The binding site on this DUF6265 domain-containing protein, from a Flavobacteriales bacterium, poses a problem of mixed chemistry. Its strands present aromatic and aliphatic side chains alongside glutamates, and the neighboring loops are largely polar. A binder has to cover nonpolar surface while compensating the polar groups it takes out of water.

Target sequence: MKNLFVLFVAFSFICSCAETDEMQFVKKLGGKWASEENENSRFFEEWEVLTNGNLRGKGFLLSDGVDTTVSEELKIEKIKNEIFYVATVKNENNNQPVKFLLVENDSQHLVFENKLHDFPQRIKYFFLSERELKVVVEGEYKGQNESNEMLLGKW

Starting design, a 71-residue minibinder: ERVLRLERVDDGVRYYSFRFRFPRTGAVIRLRFSYDPRTGRFRLLKVESDDPAALYSVIRLFREVVEEVRQ

Structure prediction before any mutation:
Amino acid sequence: MKNLFVLFVAFSFICSCAETDEMQFVKKLGGKWASEENENSRFFEEWEVLTNGNLRGKGFLLSDGVDTTVSEELKIEKIKNEIFYVATVKNENNNQPVKFLLVENDSQHLVFENKLHDFPQRIKYFFLSERELKVVVEGEYKGQNESNEMLLGKW
Amino acid sequence: ERVLRLERVDDGVRYYSFRFRFPRTGAVIRLRFSYDPRTGRFRLLKVESDDPAALYSVIRLFREVVEEVRQ
């Protein structure tokens, strides 16, 4: 009799966890991430996991420790059955948001893709450890796939 | 379209502007930066773009112009 009650409670918890699984790996982006310094500049990417399970973030460069005012307002949000990385320009702007569809989603990596963008067309995140995030960006240029890699550390 | 311009020299420090237009979308990236040839140091002073996802392109383009100016 007691064992049957325990099984029923455990089954309920499993069902609750399944409801959030689509965002579980995206949530690993949470926190502050920084590149090594190059040419007196350091790149930062920050993500906040919101209570609704979506993420809000920003990317920016500091040069000589001074903010160069490059500020990308970022979101990762679920819309119906799809997950999007969304970039917008800060302040009043007439520019359309740029959206990247999550096309690969697992415990090791994420791939966000927009084939209509110039560069990047793909943003890839590789979870190397709890403190190391590799970012690979790719895009087609003159029929060639160009790519850049950055290693980010937990800040 | 890609334009790199030396705007001024002040106390031996060179000040540049750089503009890049993406061929597909027509979006623009503008950089302003300085180079001190006595120290070899670059300083990125301002970045502007109407592409909301330009930051990785900024990193790439700045590396390219640094190589061009340094040579």

All structures and outcomes here are computed predictions, not laboratory measurements. Each mutant is made from, and compared with, the working design, meaning the best design up to that point. Target residues are marked as such; all others belong to the binder.

## Mutant 1: position 50

Asp50 to Tyr gives a predicted loss. This loop residue trades a backbone hydrogen bond with target Asn95 for packing against target Glu92. Nearby Ala53, Leu55 and Tyr56 each lose a contact, suggesting that the ring unsettles the loop and the start of the helix.

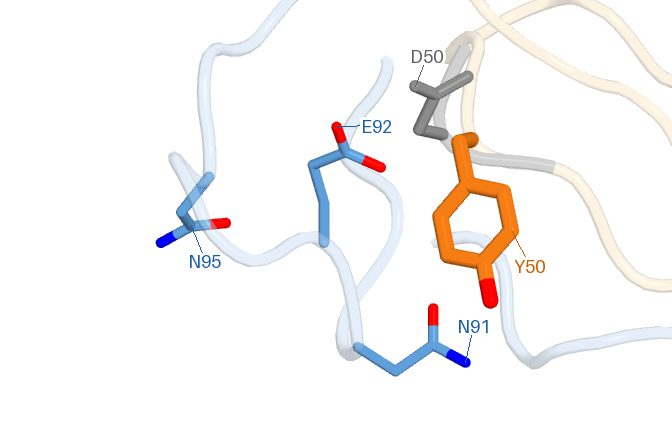
Asp50 to Tyr, with the old side chain in gray, the new one in orange and target Asn91, Glu92 and Asn95 in blue. Each close-up shows one of several predicted models, with close polar atoms joined by dashes; the text follows the consensus of the predictions, so the two can differ.

## Mutant 2: positions 24, 41 and 50

Arg24 to Val, Arg41 to His and Asp50 to Phe are together strongly disfavored by the calculation. The original residues hydrogen-bond to the target's 115–118 loop, Asn40 and Asn95, respectively. The mutant cannot be placed reliably on the target, so there are no new contacts to interpret.

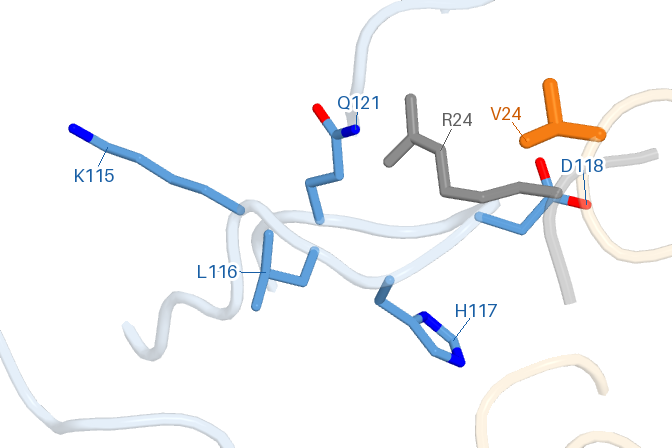
Arg24 to Val near target Lys115, His117 and Asp118.

## Mutant 3: positions 41, 52 and 56

Combining Arg41 to Glu, Pro52 to Asn and Tyr56 to Lys is predicted to impair binding. On the helix, Tyr56 fills a pocket formed by target Phe43, Ile123, Val135, Val137 and Met150 and hydrogen-bonds to target Glu45. Lysine makes a salt bridge to that glutamate but gives up much of the packing. Charge pairing may be a poor substitute for the ring, although the other edits could contribute.

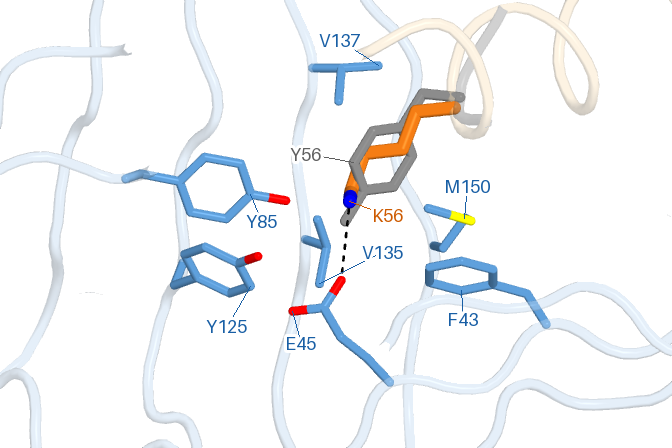
Tyr56 to Lys among target Phe43, Glu45, Val137 and Met150.

## Mutant 4: positions 22, 42 and 60

With Phe22 to Leu, Phe42 to Met and Arg60 to His, the mutant scores far below the working design. Leu22 still meets target Asp118, but strand positions 41 and 42 lose their hydrogen bonds to target Asn40. On the helix, residue 60 leaves target Phe119 and Asn148 for target Tyr141. Either disruption could matter.

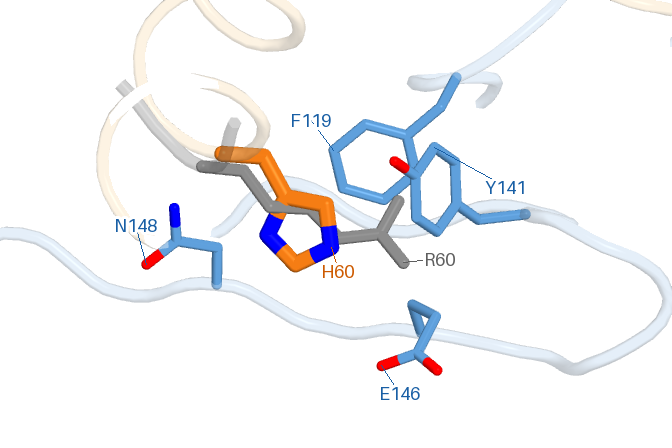
Arg60 to His near target Phe119, Tyr141 and Asn148.

## Mutant 5: position 63

Arg63 to Gln leaves the prediction essentially unchanged. Both side chains only graze target Asn38 from the helix, so the charge appears dispensable in this design.

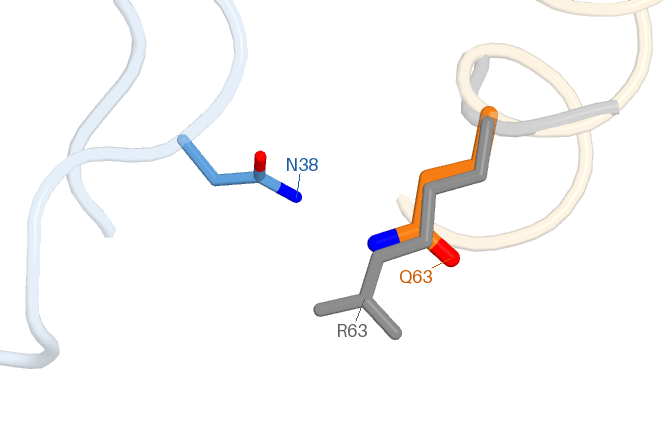
Arg63 to Gln beside target Asn38.

## Mutant 6: positions 45, 60 and 70

For Leu45 to Val, Arg60 to Pro and Arg70 to Ala, the predicted effect is negative. Residue 45 remains peripheral, residue 60 loses target Phe119, and residue 70 loses its salt bridge to target Glu39. Proline also lacks the amide hydrogen used within a helix, which may add a structural cost.

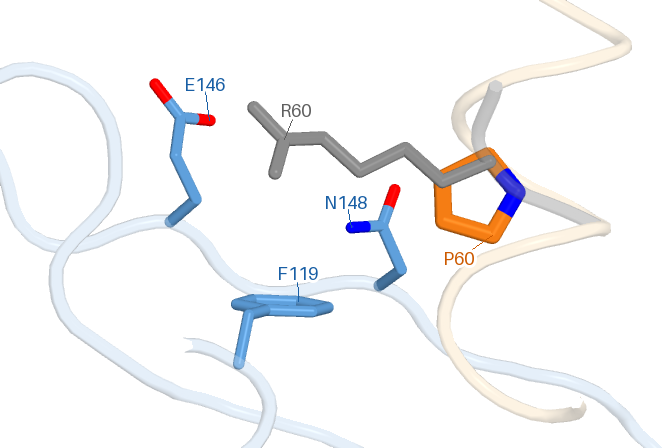
Arg60 to Pro near target Phe119, Glu146 and Asn148.

## Mutant 7: positions 53, 55 and 57

Ala53 to Leu, Leu55 to Val and Ser57 to Asp are jointly disfavored by the calculation. Leu53 reaches more target surface, but the shorter Val55 no longer meets target Gly59, Val70 or Glu72. Backbone hydrogen bonds from residues 54 and 55 to target Glu72 disappear, as does the bond from Ser57 to the backbone of target Phe119. Poorer seating of the helix plausibly outweighs the added packing.

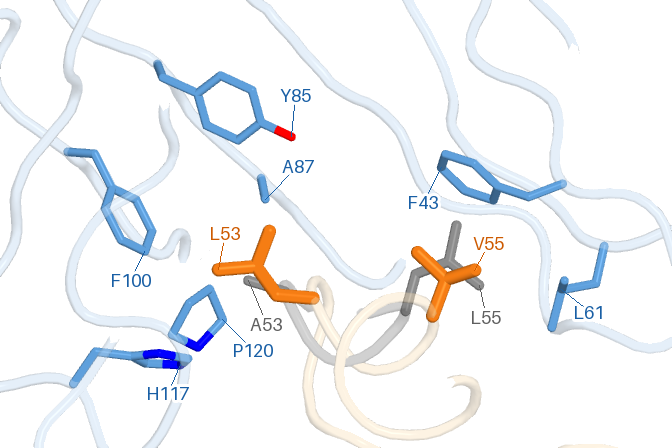
Ala53 to Leu and Leu55 to Val among target Phe43, Leu61, Tyr85 and Phe100.

## Mutant 8: position 49

Ser49 to Val scores below the working design. This strand residue, previously in marginal contact, now rests against target Val89 and makes a backbone hydrogen bond to target Asn91. Meanwhile, Ala53 leaves target Val98, and Arg24 and Arg41 each lose a hydrogen bond. A closer local fit may come at the expense of the wider interface.

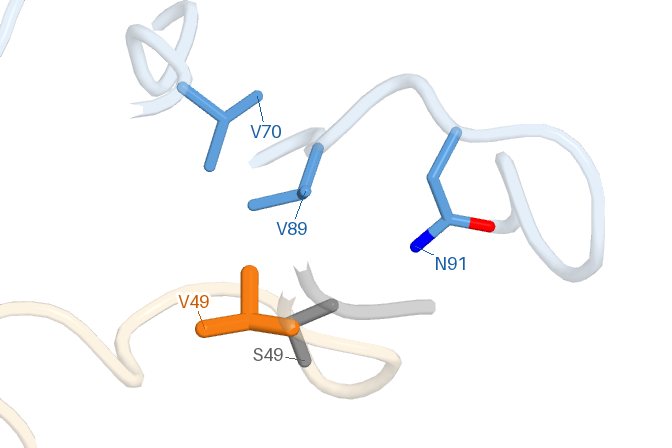
Ser49 to Val near target Val70, Val89 and Asn91.

## Mutant 9: positions 44, 51 and 66

Leu44 to Lys, Asp51 to Asn and Val66 to Ile produce a large predicted loss. Lys44 keeps the backbone bond to target Ser63 but loses packing against target Thr68, while Ile66 still meets target Glu39. In the loop, Asn51 loses the hydrogen bond and packing that aspartate makes with target His117. The carboxylate may matter, although this mutant does not isolate it.

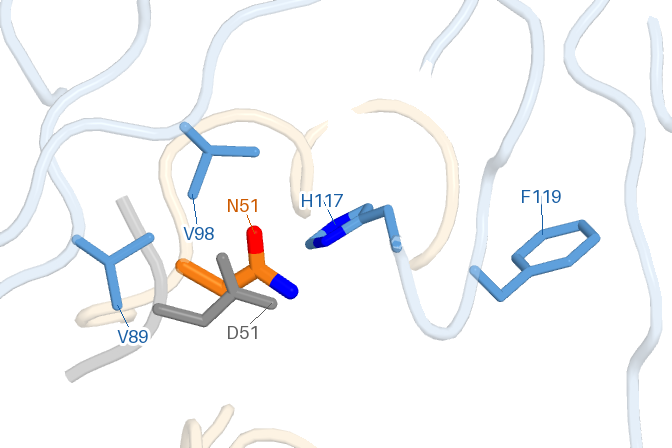
Asp51 to Asn near target Val89, His117 and Phe119.

## Mutant 10: positions 27, 52 and 56

The combination of Ala27 to Leu, Pro52 to Ala and Tyr56 to Phe scores about level with the working design. Residue 27 lies outside the interface, and Ala52 makes a smaller patch of contact, with target Thr88 and Pro97. Phe56 fills the nonpolar pocket without bonding to target Glu45, suggesting that the ring matters more than the hydroxyl.

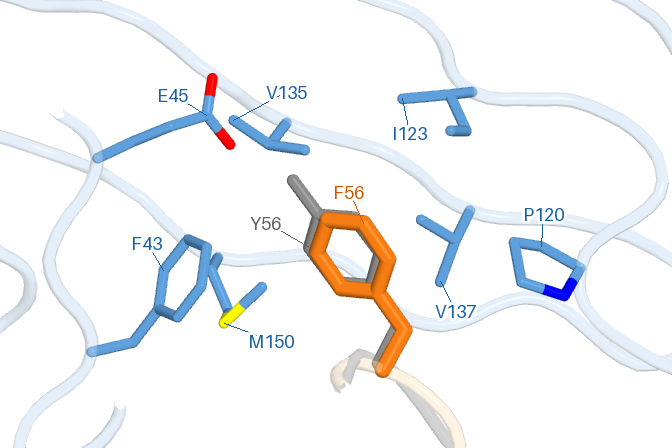
Tyr56 to Phe among target Phe43, Glu45, Ile123 and Met150.

## Mutant 11: positions 41, 43 and 70

Arg41 to Leu, Arg43 to Lys and Arg70 to Lys have no clear predicted effect. Lys43 preserves the salt bridge to target Asp64. Residue 41 loses its hydrogen bond to target Asn40 and residue 70 its salt bridge to target Glu39, so neither interaction seems essential.

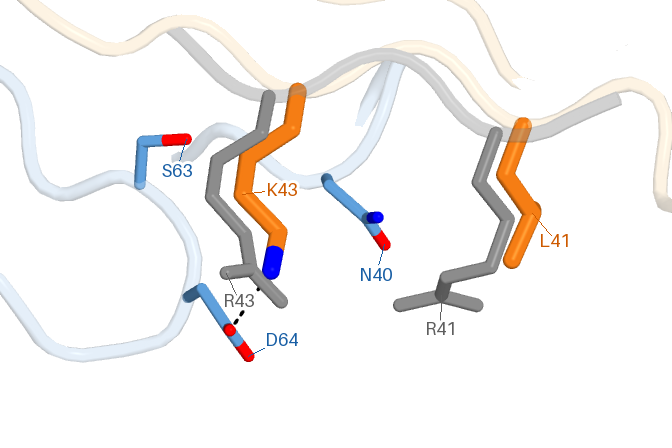
Arg43 to Lys and Arg41 to Leu near target Asn40, Ser63 and Asp64.

## Mutant 12: positions 24, 50 and 52

Together, Arg24 to Lys, Asp50 to Asn and Pro52 to Asn are predicted to impair binding severely. Lysine stays against target Asp118 but lacks arginine's hydrogen bonds to the backbone of target Lys115 and His117. Residue 50 switches from target Asn95 to Lys90, and residue 52 leaves the patch around target Thr88 for target Leu74. These new partners suggest that the binder has shifted on the site.

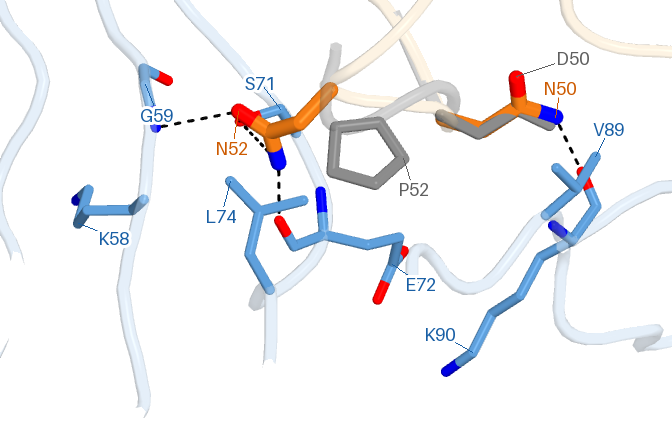
Pro52 to Asn and Asp50 to Asn near target Leu74, Val89 and Lys90, with the old binder superimposed on the new pose.

## Mutant 13: position 52

Pro52 to Ser yields a predicted gain. Proline lies against target Ala87, Thr88, Val89 and Val98, whereas serine contacts target Thr88 and Pro97 and hydrogen-bonds to the backbone of target Gln96. Ser49 also gains a backbone bond to target Asn95. A small hydroxyl appears well suited to the backbone of this target loop. The edit is carried forward into the working design.

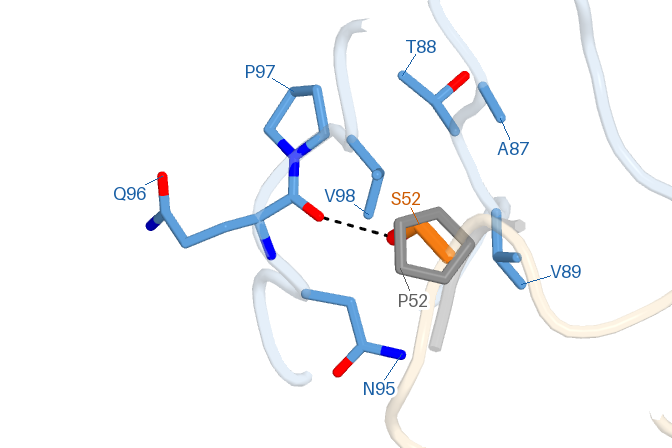
Pro52 to Ser among target Thr88, Asn95, Gln96 and Pro97.

## Mutant 14: position 42

Phe42 to Trp is about neutral in the calculation. The backbone hydrogen bond to target Asn40 persists, and the larger ring adds contact with target Glu39 to no evident benefit. Phenylalanine is retained.

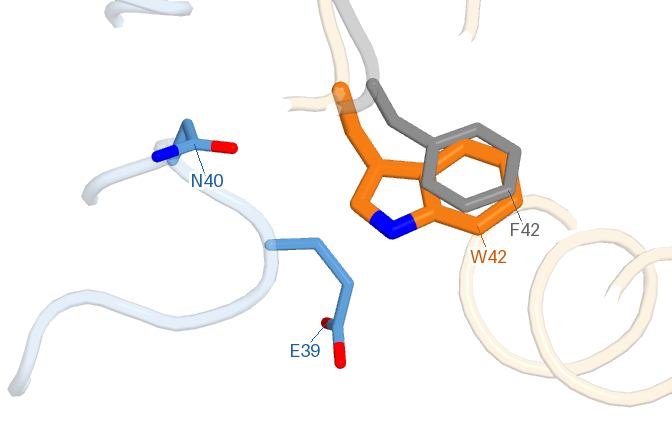
Phe42 to Trp beside target Glu39 and Asn40.

## Mutant 15: positions 41, 43 and 53

For Arg41 to Trp, Arg43 to Trp and Ala53 to Leu, the predicted effect is strongly negative. In the working design, both arginines form salt bridges to target Asp64, which tryptophan cannot replace. Residue 53 moves from target Val98 and Phe100 to target Val89, and Asp51 loses target His117. Lost charge pairing and a crowded loop are both plausible causes.

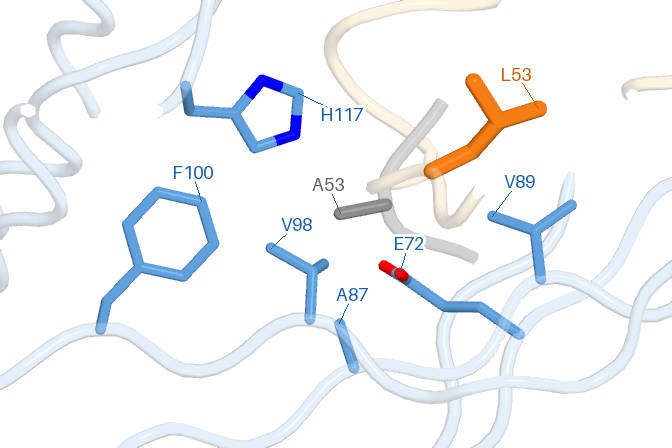
Ala53 to Leu among target Val89, Val98, Phe100 and His117.

## Mutant 16: position 51

Asp51 to Ser is disfavored by the calculation. The shorter, neutral side chain loses both the hydrogen bond and the packing with target His117, and new contacts at residues 52 and 53 apparently do not compensate. This single edit supports the role for aspartate suggested by mutant 9.

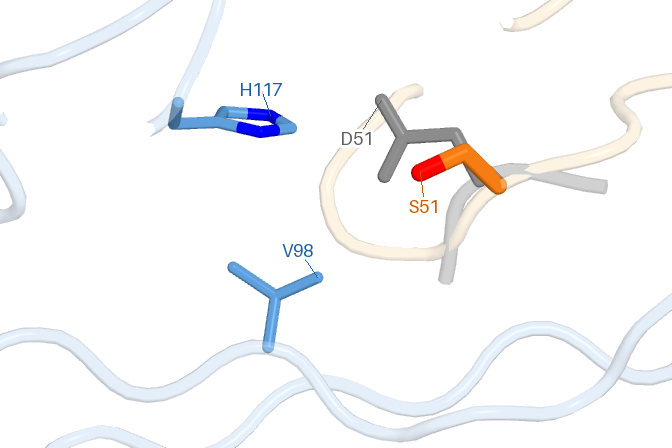
Asp51 to Ser near target Val98 and His117.

## Mutant 17: positions 52, 55 and 56

Ser52 to Ala, Leu55 to Arg and Tyr56 to Phe bring a large predicted loss. Ala52 drops the bond to target Gln96, while Phe56 stays in its pocket. Arg55 forms salt bridges with target Glu45 and Glu72 but loses leucine's packing against target Phe60 and Val70. Since Ala52 and Phe56 are tolerated together in mutant 10, burying a charge at position 55 is the likeliest main cost, added to the loss of serine.

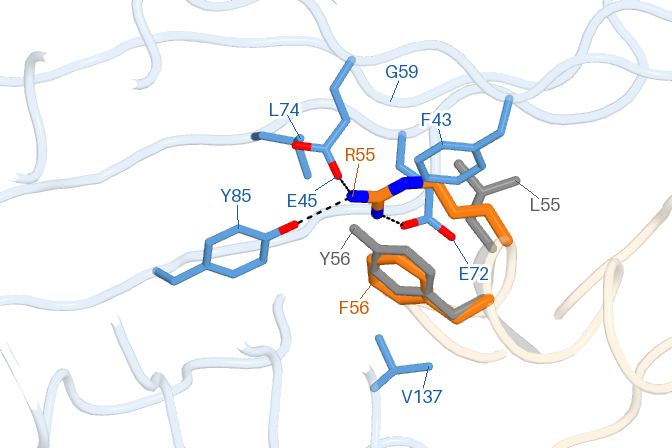
Leu55 to Arg and Tyr56 to Phe among target Phe43, Glu45, Glu72 and Tyr85.

## Mutant 18: positions 42, 43 and 63

With Phe42 to Ala, Arg43 to Tyr and Arg63 to Ser, predicted binding is about the same, and the working design stands. Ala42 keeps the backbone bond to target Asn40, and residue 63 remains peripheral. Tyr43 lies against target Asn40 and Asp64, so the salt bridge from this position appears replaceable, at least while Arg41 is present.

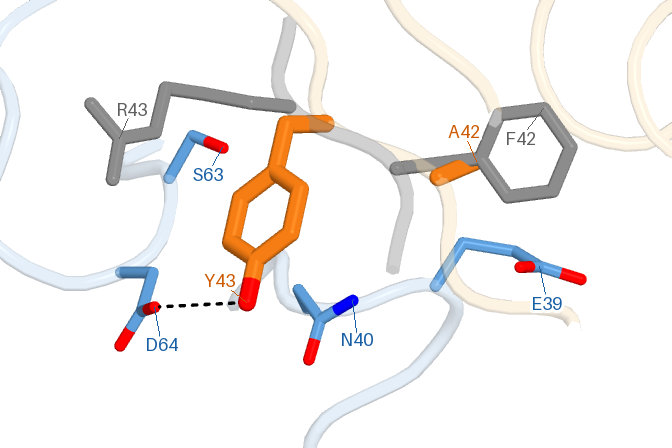
Arg43 to Tyr and Phe42 to Ala near target Glu39, Asn40 and Asp64.

## Mutant 19: positions 1, 56 and 60

Glu1 to Asp, Tyr56 to Phe and Arg60 to Phe are together favored by the calculation, and all are carried forward. Residue 1 makes no stable contact, and Phe56 retains the pocket packing without the bond to target Glu45. Phe60 gives up a salt bridge to target Glu146 but keeps arginine's packing partners and adds target Tyr141, which Arg2 and Phe20 now also contact. An aromatic cluster with target Phe119 and Tyr141 could explain the gain, although no edit is isolated.

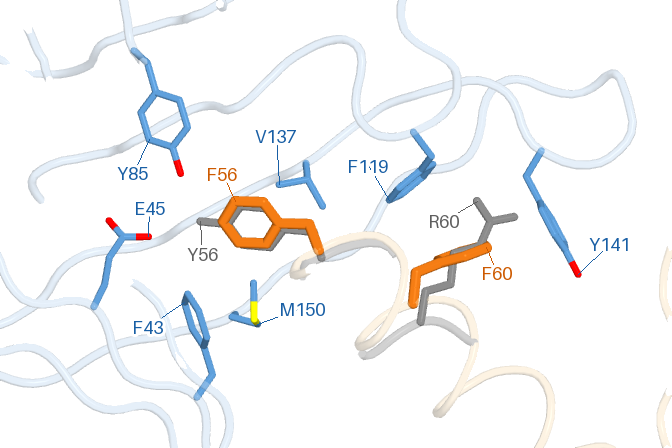
Tyr56 to Phe and Arg60 to Phe among target Phe43, Phe119, Tyr141 and Met150.

## The final design

Mutant 19 is the best design overall. It carries Glu1 to Asp, Pro52 to Ser, Tyr56 to Phe and Arg60 to Phe, scores far above the starting design, and has a confidently predicted interface.

Final sequence: DRVLRLERVDDGVRYYSFRFRFPRTGAVIRLRFSYDPRTGRFRLLKVESDDSAALFSVIFLFREVVEEVRQ

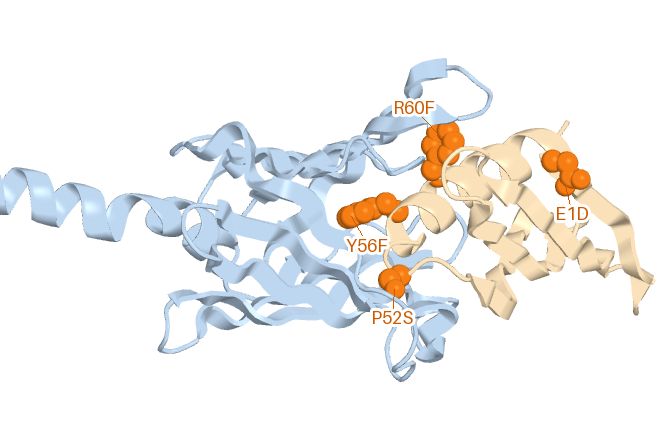
The final complex, with the target in pale blue, the binder in pale orange and side chains that differ from the start as orange spheres.

## What the target asks of a binder

The predictions favor a nonpolar helix face at the center of the interface. Leu55 and Ile59 lie against target Phe43, an aromatic ring at 56 (Tyr or Phe) fills the adjoining pocket, and Phe60 meets target Phe119 and Tyr141 in the best design.

Around this core, they favor specific polar contacts: Asp51 with target His117, Ser52 with the backbone of target Gln96, and the start of the helix with target Glu72. Arg24, against the target's 115–118 loop, is prudent to keep, though it is only replaced alongside other edits. Strand positions 41 to 43 accept varied side chains, with every tolerated mutant retaining a positive charge near target Asp64 and the backbone bond to target Asn40.

The predictions disfavor Val49, Tyr50 and Ser51 individually. Combined edits also argue against a positive charge at 55 or 56, a shortened side chain at 55, leucine at 53 and proline at 60. A new salt bridge or extra local packing is not enough for a predicted gain when the helix and its preceding loop lose their fit.